The target was an antibiotic biosynthesis monooxygenase from Streptomycetaceae.

Target sequence: MTSGFGLIVRFNLRDAEAAEAFDSLVEETLHGIRAHEPGTLSYVVHTVADEPNSRIFYELYADRAAFDQHEQQAHTRHFLAERGKYVADFEVTFVQSQGAAGVWK

Starting minibinder sequence: SSDLFKGLSDGERKALVSIYMKAIKKLMKEARKGMREINALIDLQQKLIKELGNNSEDAKRFLRLLEEIRDIYVKGYQAMIQALAILADN

Modelled complex:
């Protein structure tokens, strides 16, 4: 079974204005991921029902090296430098894929 | 692979990884708490500046210091994510 490198990140944003700014920053980051990261297999940003200031990211990389390459990208470094002013806290959970169906094309 | 545990037996490596992961996960919980606490202080300082009209340079400088402290917690949490990623491969 192929083992990617996966994580789930929950962001709790400070307030509605911070959440809007965070979403704009994430949109910029997504453009960079689409353009430069063939090793990023899935990078999905979610809103949370009835929690308007929460976001959940599912991130799947081909392997640990692909995760490291994502972390070193200019768009990722910018995200990491700027997000702190919008975030009340956040939590990362490492996950291991045990199976999947469906693909987004 | 990594030279991180060069010179250790397989059993020694597994034991050390377990020790590091447990400690780092505990520190990550504390860093999340710190993020919440410093953000509460930032909120308070922002209210004092805005609602009480204290636009002194000292008040603005203190706000910048609180924001710097918040950034330290966020950067520390990010470093611990990277450490866990390394450990998870071992």
């Amino acid at each position: 079974m192929t083992s990617g490198f996966g994580l789930i990140v929950r962001f709790n944003l400070r307030d509605a204005e911070a959440a809007e700014a965070f979403d704009s920053l994430v949109e910029e980051t997504l453009h960079g991921i689409r353009a430069h990261e063939p090793g990023t297999l899935s990078y999905v940003v979610h809103t949370v029902a009835d929690e308007p200031n929460s976001r959940i990211f599912y991130e799947l990389y081909a392997d640990r090296a692909a995760f490291d390459q994502h972390e070193q990208q200019a768009h990722t470094r910018h995200f990491l430098a700027e997000r702190g002013k919008y975030v009340a806290d956040f939590e990362v959970t490492f996950v291991q894929s045990q199976g999947a169906a469906g693909v987004w094309k | 692979s990594s030279d991180l545990f060069k010179g250790l037996s397989d059993g020694e490596r597994k034991a050390l990884v377990s020790i590091y992961m447990k400690a780092i996960k505990k520190l990550m919980k504390e860093a999340r708490k710190g993020m919440r606490e410093i953000n509460a202080l930032i909120d308070l300082q922002q209210k004092l500046i805005k609602e009480l009209g204290n636009n002194s340079e000292d008040a603005k400088r203190f706000l910048r210091l609180l924001e710097e402290i918040r950034d330290i917690y966020v950067k520390g949490y990010q470093a611990m994510i990277q450490a866990l990623a390394i450990l998870a491969d071992n």

Every structure and binding effect described here was predicted by computation, and none was measured.

## Mutant 1: Q78R

Gln78, on the binder's second helix, hydrogen-bonded to target Glu71 and Arg83 and rested against Leu80. It was changed to arginine, and the predicted outcome for binding was a decline.

The mutant could not be placed reliably on the target. Arginine might have suited Glu71, but it probably could not replace a neutral amide that also served the positive Arg83.

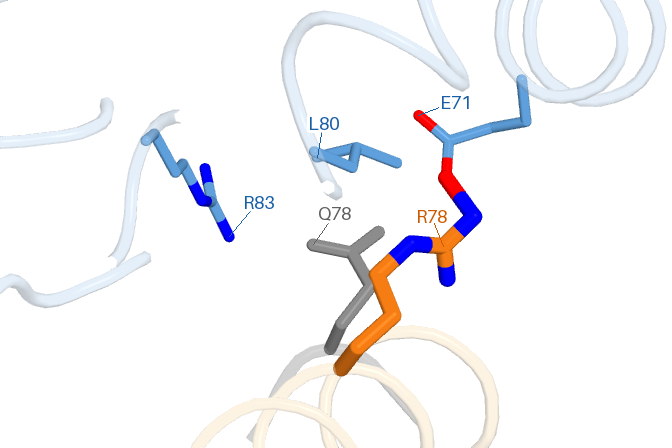
Q78R is shown with target Glu71, Leu80 and Arg83, with the old side chain in gray, the new one in orange and target residues in blue. The close-ups each come from a single predicted structure, whose polar contacts are dashed; only those that persist from model to model count as bonds in the text.

## Mutant 2: Q78W

Tryptophan replaced the same glutamine, the partner of target Glu71, Leu80 and Arg83. Binding of the Q78W mutant was expected to be weaker than that of the incumbent, still the starting design.

Again no dependable complex emerged. Both replacements were larger than glutamine, which suggested a site suited to a modest polar side chain.

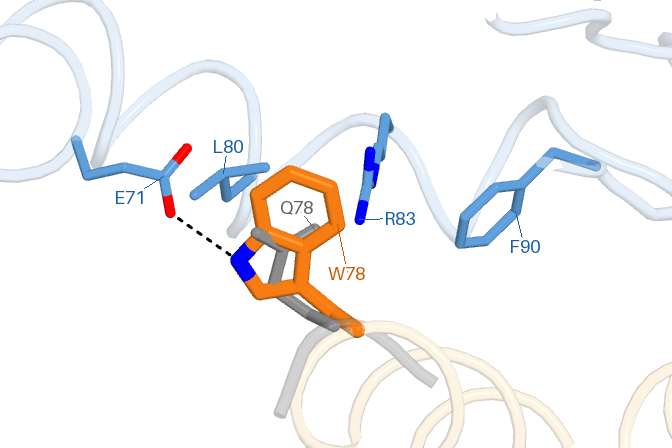
Q78W is shown with target Glu71, Leu80, Arg83 and Phe90.

## Mutant 3: M35R

M35R altered a first-helix methionine that lay against Asp89 and Phe90 on a target strand. This mutant was predicted to bind less tightly than the incumbent.

Its position on the target was uncertain. The acidic Asp89 made arginine plausible, but nonpolar packing on Phe90 may have mattered more.

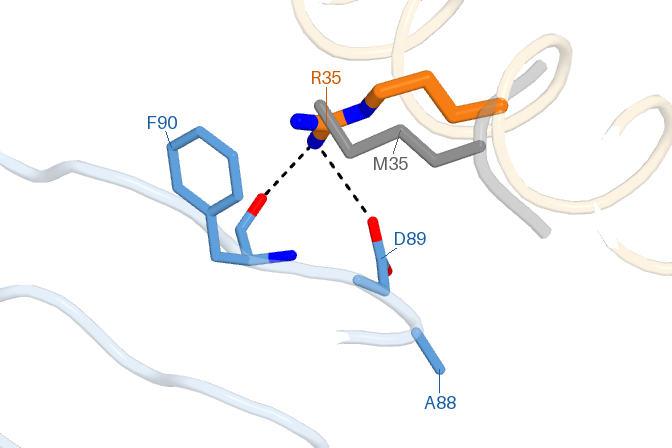
M35R is shown with target Ala88, Asp89 and Phe90.

## Mutant 4: N39I

Binder Asn39 hydrogen-bonded to target Arg14 and to the backbone of Val87 and Ala88. Carrying N39I, the binder formed a modelled interaction weaker than the incumbent's.

No trustworthy arrangement was found. An isoleucine side chain cannot form hydrogen bonds, so it probably left those backbone groups without a partner.

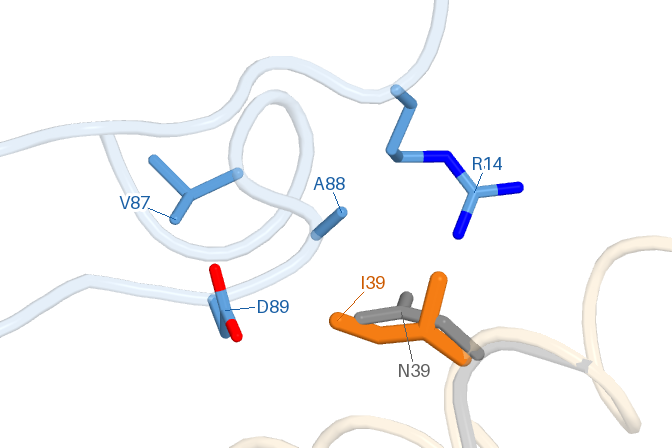
N39I, laid onto the earlier design's pose, is shown with target Arg14, Val87, Ala88 and Asp89.

## Mutant 5: R70W

Binder Arg70 touched target Gly84 and Lys85 and hydrogen-bonded to the Gly84 backbone, while sitting near the like charge of Arg14. R70W was predicted to be detrimental to binding.

The new contacts could not be determined with confidence. Losing the backbone bond may have cost more than relieving the repulsion saved.

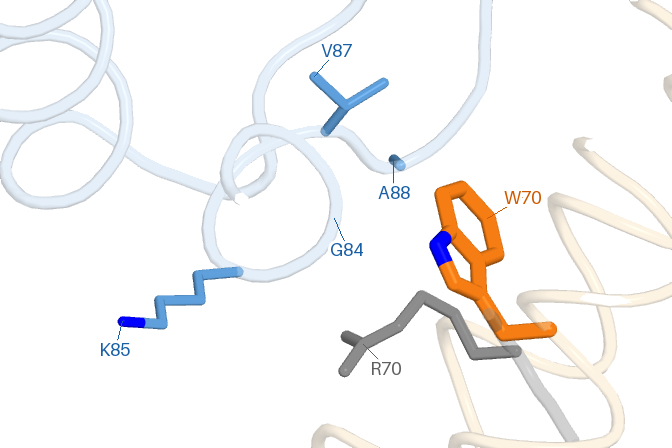
R70W is shown with target Gly84, Lys85, Val87 and Ala88.

## Mutant 6: D43L

Binder Asp43, which formed a salt bridge with Arg14 on a target loop, was changed to leucine. The computed outcome was a decline in binding.

The mutant found no convincing fit. The likely cause was that leucine offered the arginine neither an opposite charge nor a hydrogen bond.

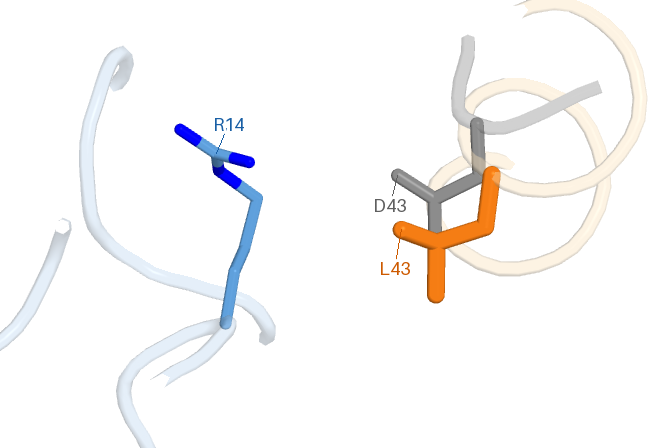
D43L is shown with target Arg14.

## Mutant 7: K75D

K75D reversed the charge of a second-helix lysine that had no lasting contact with the target. Binding was expected to be far stronger than the incumbent's, and the mutation was carried forward.

Asp75 made no steady contact either, and binder Arg70 stopped touching target Lys85, so the contacts did not explain the gain. A longer-range electrostatic effect was one possibility.

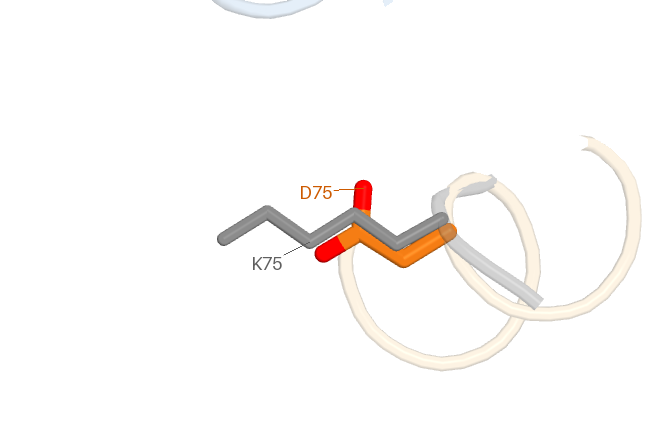
K75D is shown with no target residue close enough to be drawn.

## Mutant 8: R32N

R32N shortened a binder arginine that formed salt bridges with target Asp89 and Glu91 and lay across Phe90 and Glu91. The mutant was predicted to bind less tightly than the K75D incumbent.

Asn32 still touched Phe90 and hydrogen-bonded to the backbone of target Val87, but the salt bridges were gone, and binder Ala85 lost contact with target Phe67. The acidic strand apparently favored a long, positive side chain.

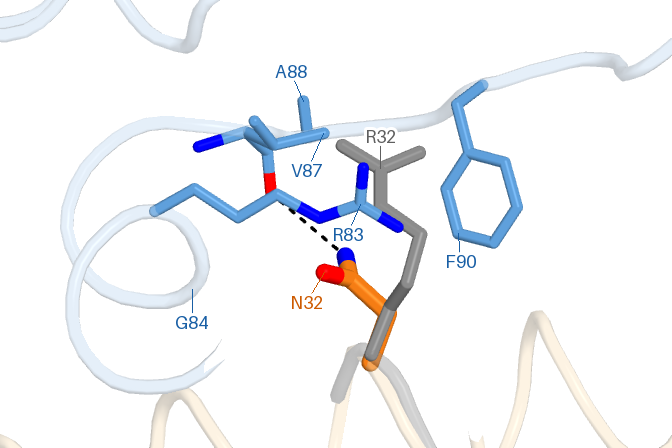
R32N is shown with target Arg83, Gly84, Val87, Ala88 and Phe90, with the old binder laid onto the new pose.

## Mutant 9: L84F

Binder Leu84 rested on target Phe94. With L84F, the modelled interaction roughly matched the incumbent's, and the mutation was not kept.

Phe84 met the same residue and reached nothing new, which probably explained why the larger ring made little difference.

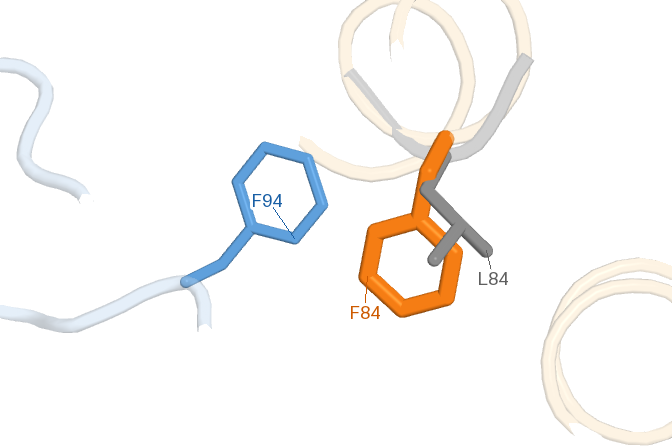
L84F is shown with target Phe94.

## Mutant 10: I81V and L84M

Binder Ile81 sat against target Val92, and binder Leu84 against target Phe94. Applied together, I81V and L84M were predicted to benefit binding, and both joined K75D in the incumbent.

Val81 touched Phe94 as well as Val92, while Met84 stayed on Phe94. Binder Ala88 also reached Phe94, and binder Gln82 regained a hydrogen bond to target Glu71 seen in the starting design, although binder Gln78 left target Leu80. A smaller residue beside a flexible one may have let the helix settle better on the strand, but neither mutation could be credited alone.

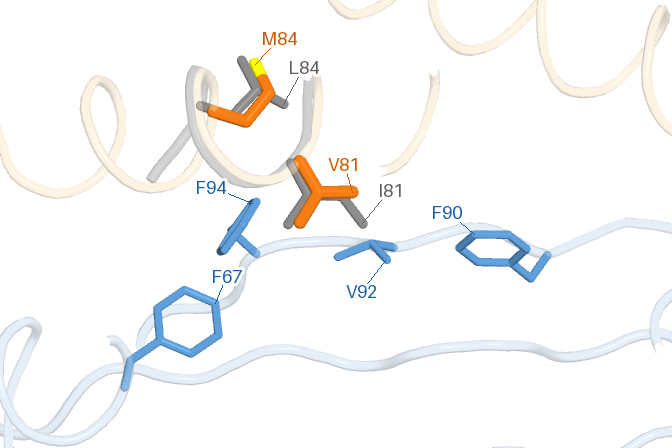
I81V and L84M are shown with target Phe67, Phe90, Val92 and Phe94.

## Mutant 11: Q82R

Binder Gln82, hydrogen-bonded to target Glu71, was changed to arginine. The predicted outcome was essentially no change in binding, so glutamine stayed.

Arg82 formed a salt bridge with Glu71. The added attraction may have been offset by the cost of stripping water from the charges and ordering a longer side chain.

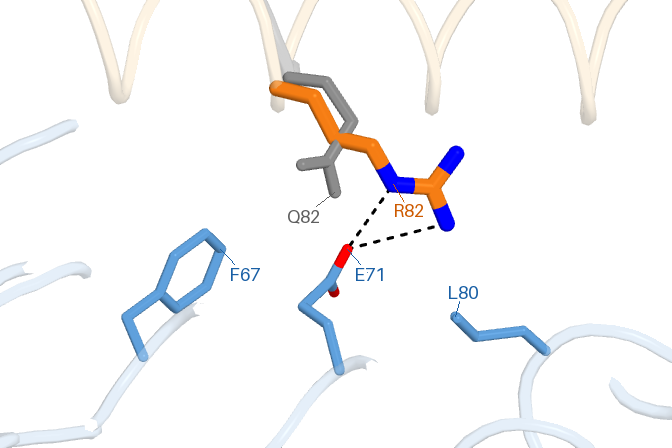
Q82R is shown with target Phe67, Glu71 and Leu80.

## Mutant 12: M35Y

M35Y put an aromatic ring where the binder's methionine lay against target Asp89 and Phe90. Binding was expected to be far weaker than the incumbent's.

No reliable complex was obtained. Taken with M35R, this suggested a snug site that accepted a flexible, nonpolar chain but not larger ones with polar ends.

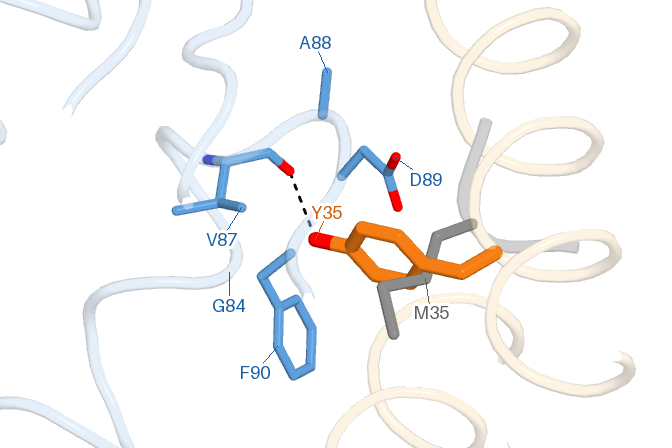
M35Y is shown with target Gly84, Val87, Ala88, Asp89 and Phe90.

## Mutant 13: R36W

R36W replaced a binder arginine that leaned on target Asp89 and formed a salt bridge with it. The mutant was computed to bind far less tightly than the incumbent.

Trp36 only grazed target Ala88, and binder Val81 lost contact with target Phe94. The charge pair had probably helped hold the binder in place, and the ring supplied little in return.

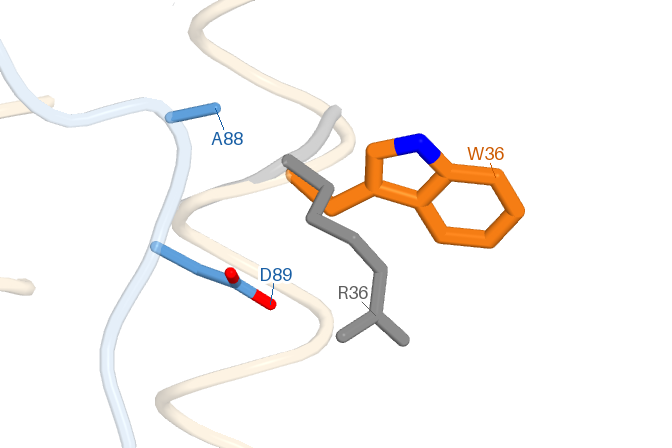
R36W is shown with target Ala88 and Asp89.

## Mutant 14: I42F

Binder Ile42 made only glancing contact with target Arg14. Carrying I42F, the binder formed a predicted interaction weaker than the incumbent's.

Phe42 pressed against Arg14 and binder Gln78 returned to target Leu80, but binder Gln46 lost its hydrogen bond to Arg14. Extra packing seemed a poor trade for a polar partner at this arginine.

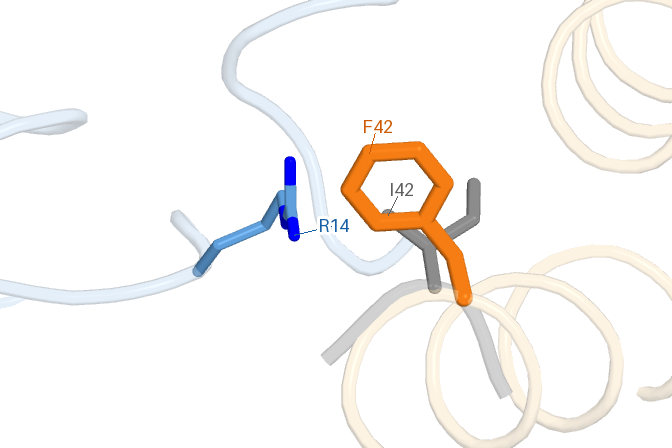
I42F is shown with target Arg14.

## Mutant 15: R70E and V81R

Binder Arg70 touched target Gly84 and bonded to its backbone, while binder Val81 sat on target Val92 and Phe94. Together, R70E and V81R were predicted to be highly detrimental to binding.

The mutant had no well-defined placement. Glutamate could not donate the backbone hydrogen bond, and arginine brought a charge to a hydrophobic patch. Either or both might have been responsible.

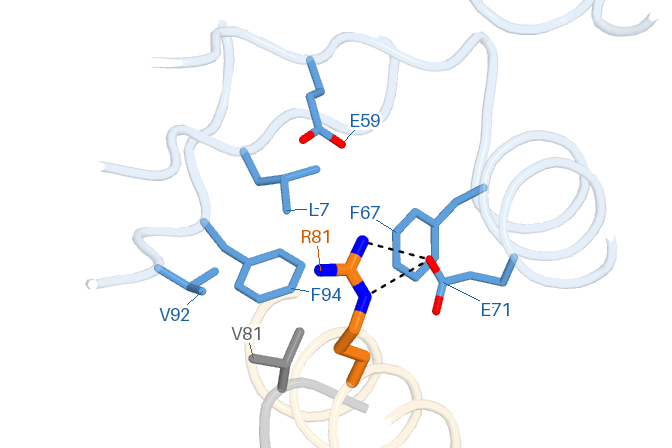
V81R is shown with target Leu7, Glu59, Phe67, Glu71, Val92 and Phe94.

## Mutant 16: Q46E

Binder Gln46, hydrogen-bonded to target Arg14, was changed to glutamate. Computed binding was about the same, and the incumbent stood.

Glu46 formed a salt bridge with Arg14. Since binder Asp43 already paired with that arginine, another negative charge may have had little to add.

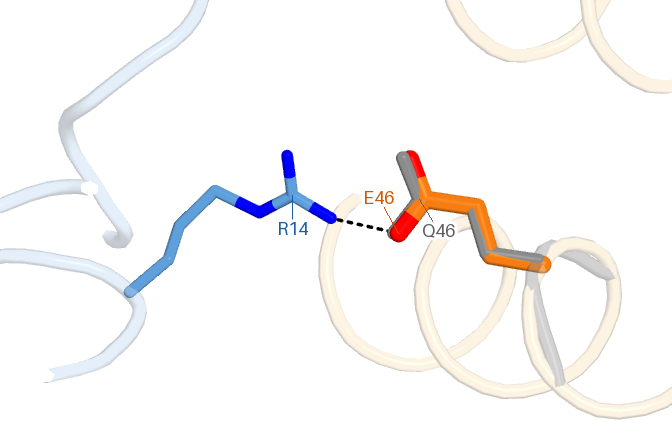
Q46E is shown with target Arg14.

## Mutant 17: A88V

A88V enlarged an alanine near the end of the binder's second helix that touched target Phe94. Binding was expected to be stronger than the incumbent's, and the mutation was kept.

Val88 retained Phe94 and also reached target Phe5. Its extra methyl groups probably filled space beside these rings.

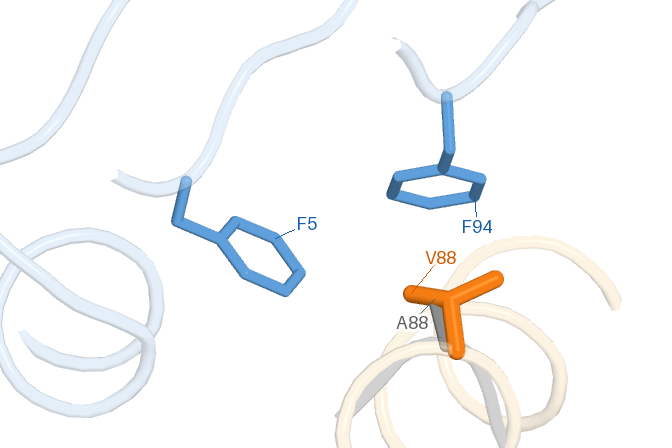
A88V is shown with target Phe5 and Phe94.

## The final design and what the predictions favored

The best design carried K75D, I81V, L84M and A88V, and was predicted to bind far better than the starting design.

Final sequence: SSDLFKGLSDGERKALVSIYMKAIKKLMKEARKGMREINALIDLQQKLIKELGNNSEDAKRFLRLLEEIRDIYVDGYQAMVQAMAILVDN

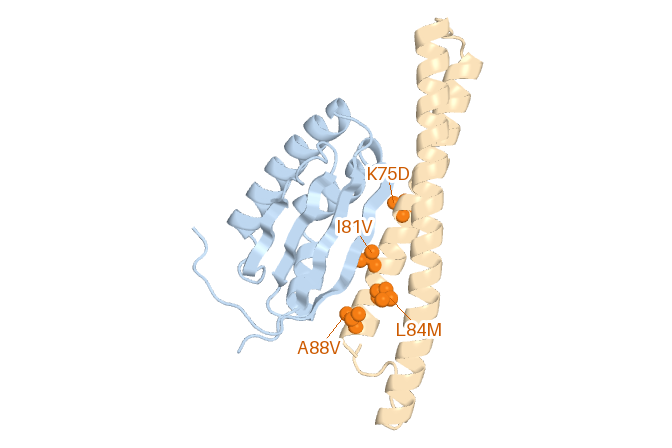
The final complex is shown with the target in pale blue, the binder in pale orange and the side chains that differ from the start as orange spheres.

On the binder's first helix, the predictions favored Arg32 and Arg36 facing the target's acidic strand at Asp89 and Glu91, with flexible, nonpolar Met35 against target Phe90. They also favored an amide at binder position 39 for the target backbone, and acidic Asp43 plus a hydrogen-bond acceptor at 46 for target Arg14.

On the second helix, they favored Arg70 at the backbone of target Gly84, Gln78 between target Glu71 and Arg83, and aspartate over lysine at 75 despite its lack of steady contact. Hydrophobic Val81, Met84 and Val88 suited the target patch of Phe5, Val92 and Phe94. Binder Val74, Tyr77, Ala85 and Asp89 also contacted the target but were never varied.

The predictions argued against trading polar anchors for hydrophobic side chains and against adding bulk at binder positions 35, 42 or 78. Turning a hydrogen bond into a salt bridge at 46 or 82 brought no clear predicted gain.